Nanobody variants against a FeoA-like domain

This site on the ferrous iron transporter FeoA-like domain-containing protein posed a mixed chemical problem. A strand offered backbone groups for hydrogen bonding, while methionine, leucine and tyrosine side chains offered nonpolar surface among a histidine and several charged residues. A binder had to cover the greasy parts without leaving buried polar groups unpaired. All structures and binding outcomes described here were computed, and none was measured in an assay.

Target sequence: MSGPHEKKGTKMEQGQTMTLRDVPVGERARVKKLSGEGAVKRHIMDMGITKGVEVFVRKVAPLGDPLEVTVRGYELSLRKSEAENVLVERIA

Starting nanobody sequence: EVQLVESGGGLVKPGGSLRLSCAASGFIPSSLIPAWFRQAPGKEREFVSAIFKGGNTAYADSVKGRFTISRDNAKNSLYLQMNSLRAEDTAVYYCAAVPVGSLGRQLSDSDVWGQGTLVTVSS

Predicted structure:
């Protein structure tokens, strides 16, 4: 796979790898890995977003930032810059 | 050793507001998350809100949009602004510093708890 179509912001099928920022509102995804600098990764993990965790996207604010997600039973507000460092697989 | 002391509880009418404060004495380990919990009579203690180091906030669904958590690092203090109060918000409110697992109701020996402040919402 080598075209400009890789990792597009386009809505993806279930089972495809994408960032949490790209998950549609009302959908769930499972965290596969975290990207970015070590400090950014640590910050995300400290909020309970770690490999294997399910995240449900509840809302996106009118300006596209922040995202409101449900994780580990609580509602968490994320910046889009944080969400784009969370690689996920959609689970519907 | 760290101590957490809550203040600001009291009696308020439905629709009213209160601001809770929590002063910390001493060092809170960076692995612990400042948070508010509450316990109504005859019920289990439940999560209310937390604030992470980056300023991200978490809320229980029942208080989202009505309560606002904030902190003042210079004063080593945590706050909970409670608006649009309802009778079901009546509880003892606890300031806490807890690992992230405790936000999901998993208790830990590392938890630090205040003694609580009573909030009564009644006509």
């Amino acid at each position: 796979m080598s075209g400009p179509h890789e990792k597009k912001g386009t809505k993806m099928e279930q089972g495809q790898t994408m960032t949490l920022r790209d998950v549609p509102v009302g959908e769930r995804a499972r965290v596969k890995k975290l990207s970015g600098e070590g400090a950014v990764k640590r910050h995300i993990m400290d909020m309970g977003i770690t490999k294997g965790v399910e995240v449900f996207v509840r809302k996106v604010a009118p300006l596209g930032d922040p995202l409101e997600v449900t994780v580990r039973g609580y509602e968490l507000s994320l910046r889009k810059s944080e969400a784009e460092n969370v690689l996920v697989e959609r689970i519907a | 050793e760290v101590q957490l002391v809550e203040s600001g509880g009291g009696l308020v009418k439905p629709g009213g507001s209160l601001r809770l404060s929590c002063a910390a004495s001493g060092f809170i380990p960076s692995s612990l998350i400042p948070a508010w919990f509450r316990q109504a009579p005859g019920k289990e203690r439940e999560f209310v809100s937390a604030i992470f180091k980056g300023g991200n906030t978490a809320y229980a669904d029942s208080v989202k949009g009505r309560f606002t958590i904030s902190r003042d690092n210079a004063k080593n203090s945590l706050y909970l602004q409670m608006n649009s109060l309802r009778a079901e918000d009546t509880a003892v409110y606890y300031c806490a510093a807890v690992p992230v697992g405790s936000l999901g109701r998993q208790l830990s020996d590392s938890d630090v708890w205040g003694q609580g402040t009573l909030v009564t919402v009644s006509s």

In the starting model, the nanobody's CDR2 lay along the target strand at E75 and S77 and reached across to target H43 and M47. Binder F47, A58 and L103 gathered around target Y74, while framework residues D61 and K64 formed salt bridges with target R58 and E68, respectively. This design was the first running best, and each variant was made from and compared with the running best of the moment.

T57A, in CDR2, left predicted binding essentially unchanged. Binder T57 had shared a backbone hydrogen bond with target S77, whereas alanine only grazed target E75, L76 and S77, and the bond from the binder's G54 backbone to target R79 also disappeared. The contacts did not explain why these losses cost so little. T57 was kept.

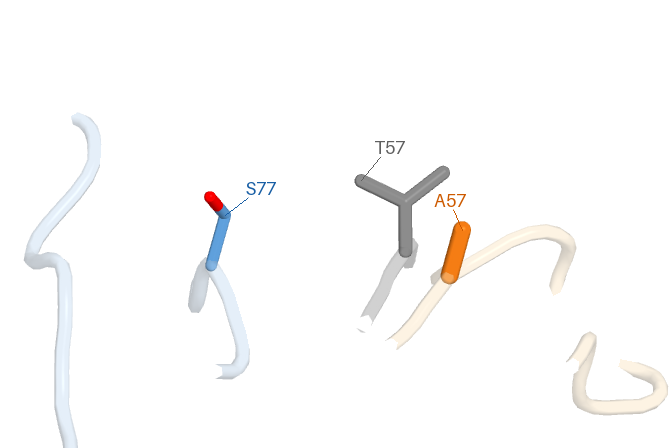
T57A beside target S77, with the old side chain in gray, the new one in orange and the target residue in blue. Throughout, dashed lines are the polar contacts of just the one model drawn; only those that persist from model to model count as bonds in the text.

F52D, also in CDR2, came out far behind in the prediction. The phenylalanine had rested against target M47 and L76, and with aspartate the nanobody could not be placed reliably. A short, charged side chain was probably a poor substitute for an aromatic ring on this nonpolar patch, and F52 stayed.

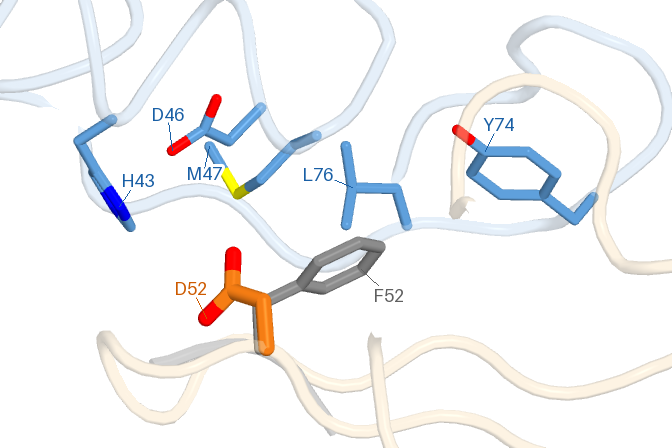
F52D laid onto the earlier design's pose, with target H43, D46, M47, Y74 and L76.

G54L, in CDR2, improved predicted binding. Glycine had offered only a backbone hydrogen bond to target R79. Leucine preserved that bond and added packing against target H43, so the gain plausibly came from covering a ring that glycine had no side chain to reach. This variant became the running best.

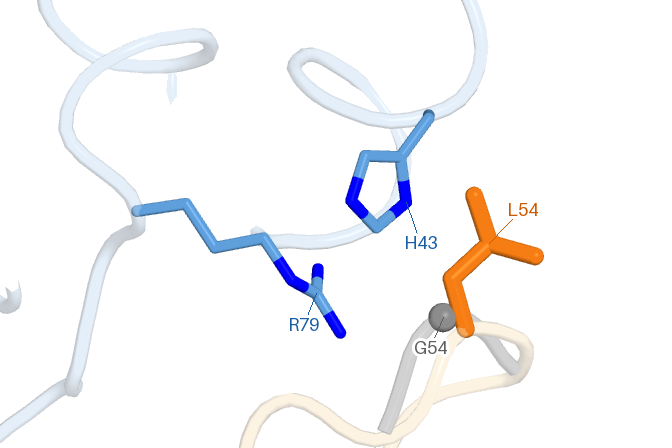
G54L with target H43 and R79.

The CDR3 pair L103G/R105G came out ahead in the prediction. Binder L103 had leaned on target Y74, while G103 only brushed target D46, M47, G48 and Y74. Position 105 had no lasting target contact before or after, and binder V100 lost its packing against target M47. Lost packing did not explain a gain, although the glycines may have let the loop settle more comfortably. Neither edit could be credited separately, and both were carried forward with L54.

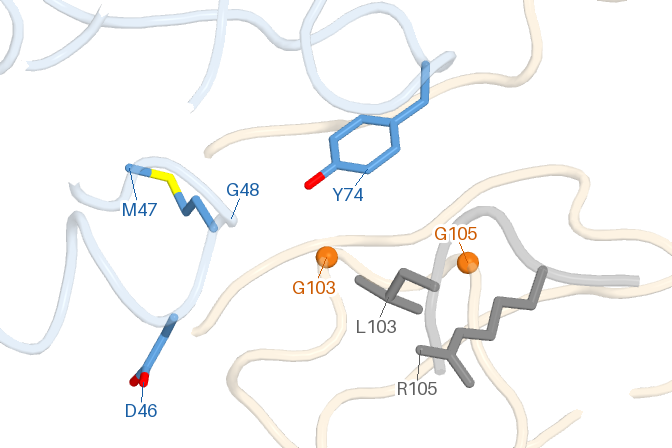
L103G/R105G, with the old binder laid onto the new pose near target D46, M47, G48 and Y74.

I33T, in CDR1, was predicted to be helpful. Neither isoleucine nor threonine touched the target consistently, but binder V100 shifted its packing from target D46 to target Y74. The effect was therefore probably indirect, with a smaller residue in CDR1 perhaps allowing CDR3 to set its valine against an aromatic ring, a more suitable partner than an aspartate. T33 joined the running best.

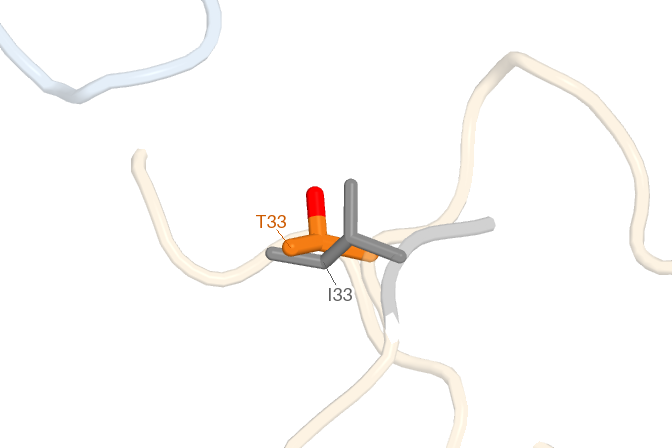
I33T, with no target residue near enough to be drawn.

With P99K/G105L in CDR3, predicted binding was reduced. Neither position engaged the target steadily in either design, so the contacts gave no explanation. Proline restricts a backbone and glycine frees it, and replacing either could have changed the loop's preferred shape. The pair was dropped.

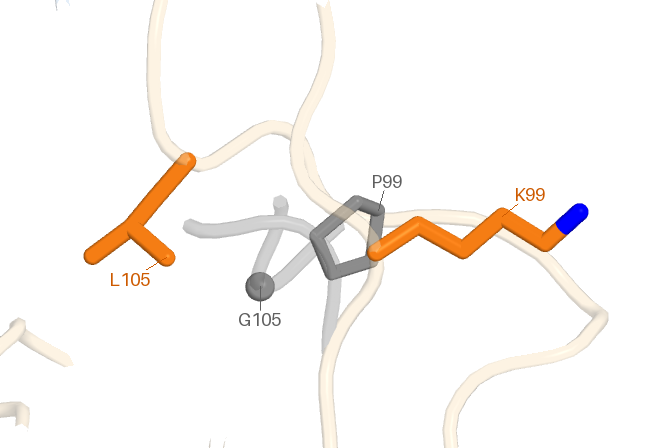
P99K/G105L, with the old binder laid onto the new pose and no target residue close enough to show.

T57N/G101N, spanning CDR2 and CDR3, sharply reduced predicted binding. In the running best, binder T57 paired with the backbone of target S77, and the backbone of binder G101 hydrogen bonded to target R72 and to the backbone of target D46. The variant had no dependable binding geometry. A side chain at 101 may have obstructed that close approach, but the two edits could not be separated, and neither was kept.

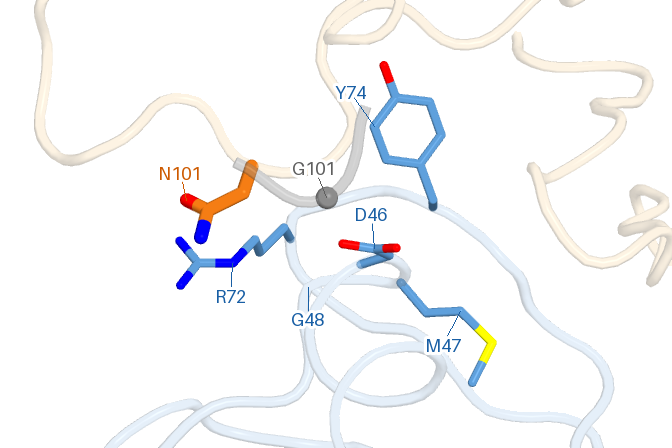
G101N among target D46, M47, G48, R72 and Y74.

G101E on its own was predicted to be very harmful. The glycine's backbone bonds to target D46 and R72 gave way to a model too uncertain for contacts to be read. Glutamate would bring both bulk and negative charge close to target D46, and it might also resist a backbone shape that glycine adopts easily. G101 remained.

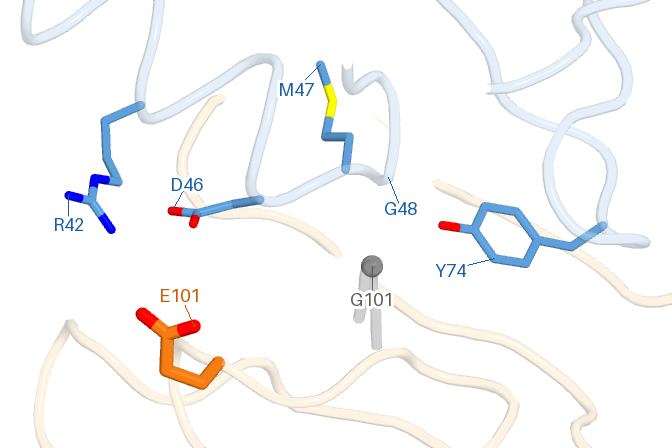
G101E overlaid on the earlier design's pose, with target R42, D46, M47, G48 and Y74.

L54I/G101D fell far behind the running best in the prediction. Binder L54 had contacted target H43 and R79, and G101 had bonded to target D46 and R72, but no trustworthy pose emerged after the edits. Asparagine, glutamate and aspartate at 101 had now all accompanied large losses, which was consistent with a need for glycine beyond any effect of charge. The edit at 54 could also have contributed, and both were discarded.

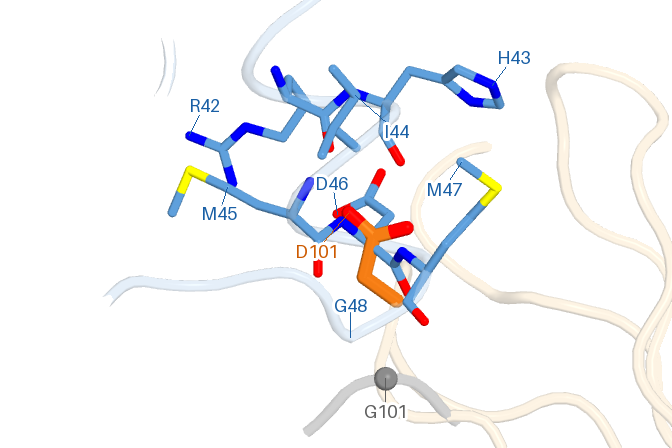
G101D laid onto the earlier design's pose, beside the target stretch from R42 to G48.

L54N greatly reduced predicted binding. Leucine had covered target H43 while its backbone bonded to target R79, and the asparagine variant could not be positioned with confidence. Because the two side chains are similar in size, the loss suggested that leucine's nonpolar surface mattered. L54 was retained.

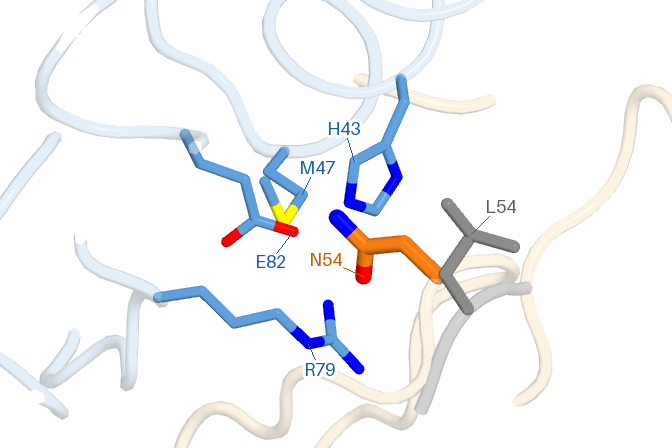
L54N superimposed on the earlier design's pose, with target H43, M47, R79 and E82.

Q106R/D109G, in CDR3, was predicted to be harmless but brought no advantage. Neither the old nor the new residues held a steady contact with the target, which may be why a shift toward positive charge made so little difference. The running best stayed as it was.

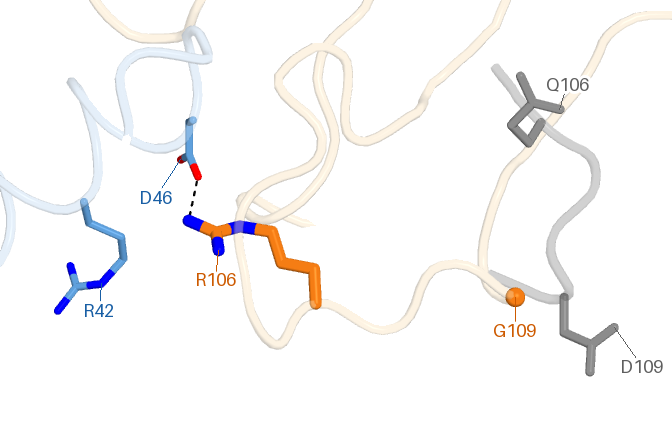
Q106R/D109G, with the old binder laid onto the new pose and target R42 and D46 drawn.

The CDR2 pair L54T/T57R was strongly harmful in the prediction. The original residues had supplied packing against target H43 and backbone bonds to target R79 and S77, and their replacements gave no reliable complex. Threonine may have been too short and polar at 54, or arginine may have been awkward near target R79. The cause stayed unresolved, and the pair was set aside.

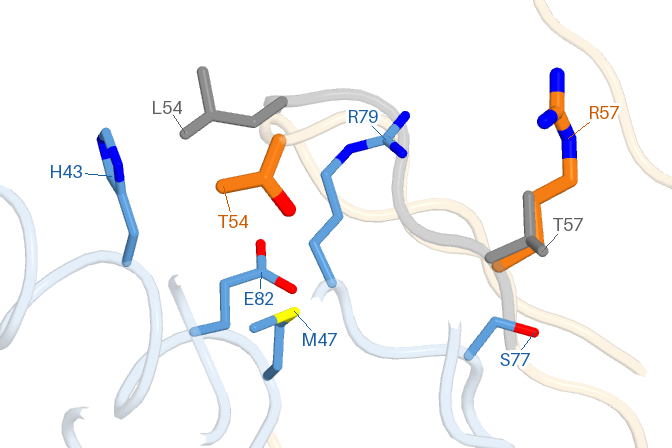
L54T/T57R with target H43, M47, S77, R79 and E82.

For N56Y, in CDR2, predicted binding was much reduced. Binder N56 had hydrogen bonded to target H43, R79 and E82 and to the backbone of target S77, while also lying against target M47. Tyrosine left the pose uncertain. A compact amide can donate and accept hydrogen bonds in a tight space, and a large ring probably could not reproduce that network. N56 stayed.

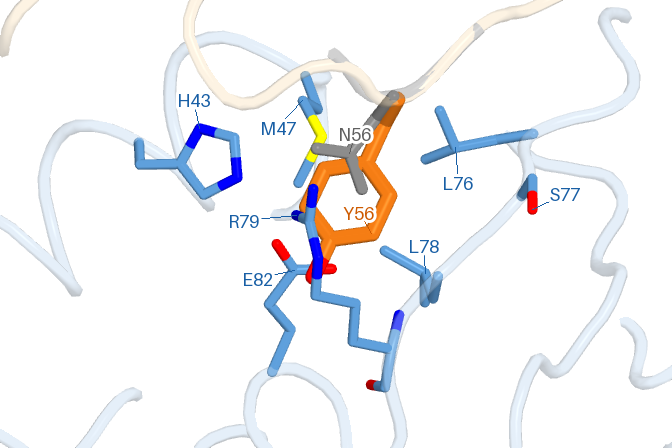
N56Y laid onto the earlier design's pose, among target residues including H43, M47, S77, R79 and E82.

N56V/A58N came out far behind in the prediction. In place of the N56 network and the packing of binder A58 against target Y74, there was no credible bound arrangement. Valine has no side-chain hydrogen bonding groups, and asparagine at 58 put a larger, polar group where a methyl had met the ring. Either could have caused the loss, and neither was carried forward.

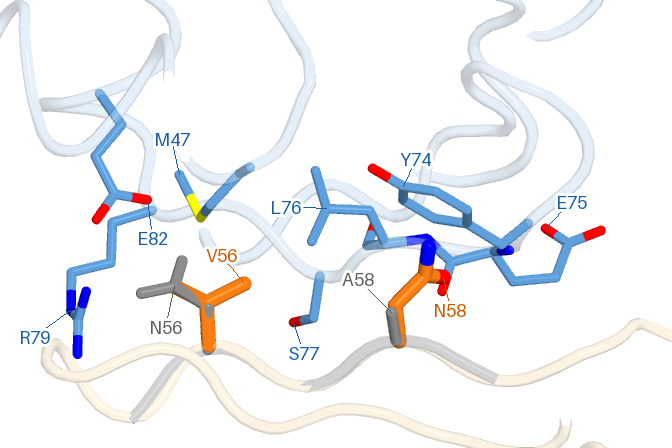
N56V/A58N overlaid on the earlier design's pose, with target residues including M47, Y74, S77, R79 and E82.

F52R/Y59N, both in CDR2, was predicted to do great harm. Binder F52 had covered target M47 and L76, and binder Y59 had paired backbone to backbone with target E75. The variant found no well-defined position. As with aspartate, a charge at 52 probably suited the nonpolar patch badly, although a share for Y59N could not be excluded. The running best was unchanged.

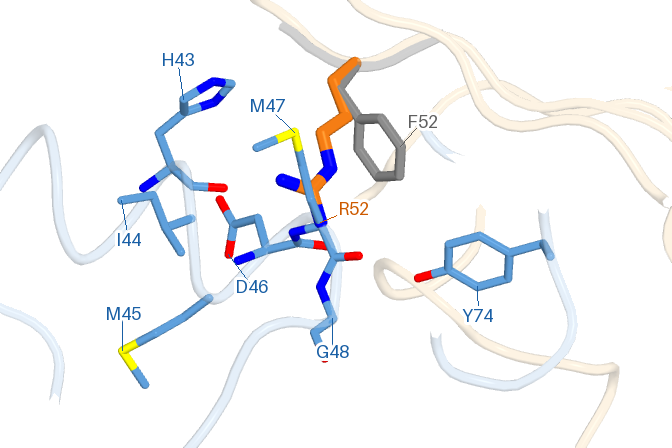
F52R placed on the earlier design's pose, with target H43 through G48 and Y74.

L54I alone reduced predicted binding by a large margin. Isoleucine still lay against target H43, but the backbone bond to target R79 was gone, as was the salt bridge between binder D61 and target R58. Isoleucine branches closer to the backbone than leucine does, and it may have shifted CDR2 enough to disturb the fit farther away. Nonpolar character alone seemed insufficient, and leucine was kept.

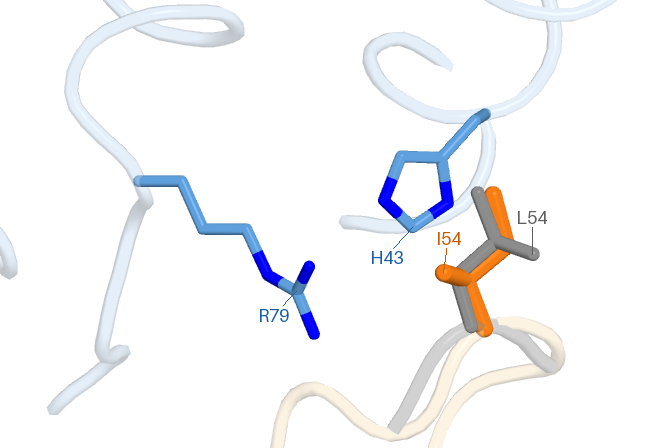
L54I next to target H43 and R79.

F52V/L54I landed far behind in the prediction. With no dependable pose, the former contacts with target M47, L76, H43 and R79 could not be traced. Valine probably covered less of the nonpolar patch than phenylalanine, but L54I had already produced a large loss by itself, so the cost of F52V remained unknown. Both edits were rejected.

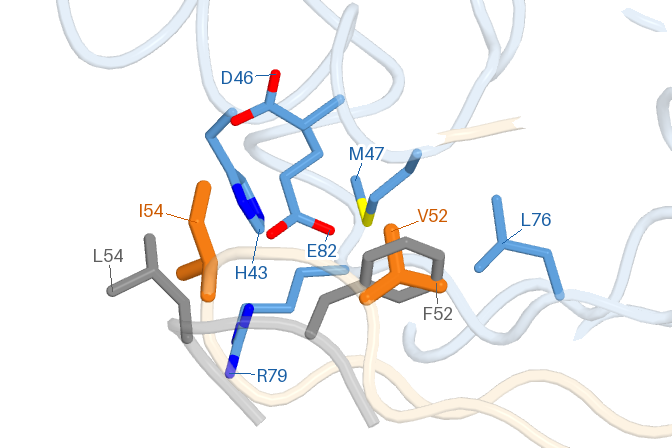
F52V/L54I laid onto the earlier design's pose, with target H43, D46, M47, L76, R79 and E82.

The best design overall carried I33T/G54L/L103G/R105G. It came out far ahead of the start in the prediction, and its interface was modelled with confidence.

Final nanobody sequence: EVQLVESGGGLVKPGGSLRLSCAASGFIPSSLTPAWFRQAPGKEREFVSAIFKLGNTAYADSVKGRFTISRDNAKNSLYLQMNSLRAEDTAVYYCAAVPVGSGGGQLSDSDVWGQGTLVTVSS

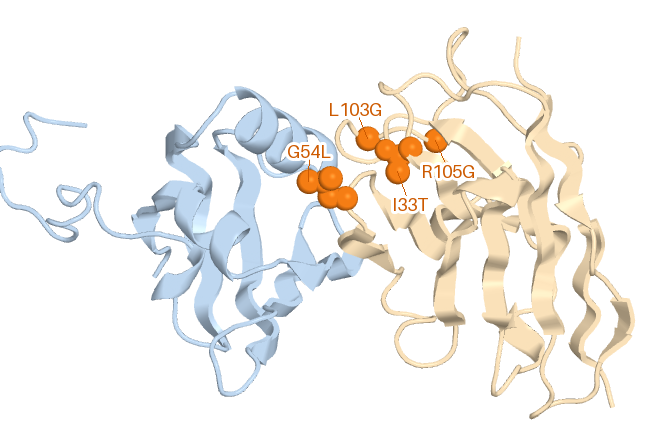
The whole final complex, with the target in pale blue, the binder in pale orange and the side chains that differ from the start as orange spheres.

The predictions favored a binder anchored by CDR2, with an aromatic F52 over target M47 and L76, leucine at 54 against target H43, and the small amide of N56 among target H43, S77, R79 and E82. Binder T57 and Y59 paired with the target strand through their backbones, and alanine was tolerated at 57. Binder F47, A58 and V100 surrounded target Y74, and binder D61 and K64 supplied salt bridges, although none of these five was edited alone. In CDR3, the predictions favored glycine at 101, whose backbone met target D46 and R72, along with the glycine pair at 103 and 105. Threonine at 33 in CDR1 appeared to help indirectly.

The edits to avoid, by the same predictions, were charge at binder position 52, polar or beta-branched residues at 54, replacement of the amide at 56, and added side chains at 101, where only polar and acidic ones were tried. Away from the contacts, Q106R/D109G was tolerated while P99K/G105L was not, which suggested that predicted binding to this target also depended on the shape of CDR3.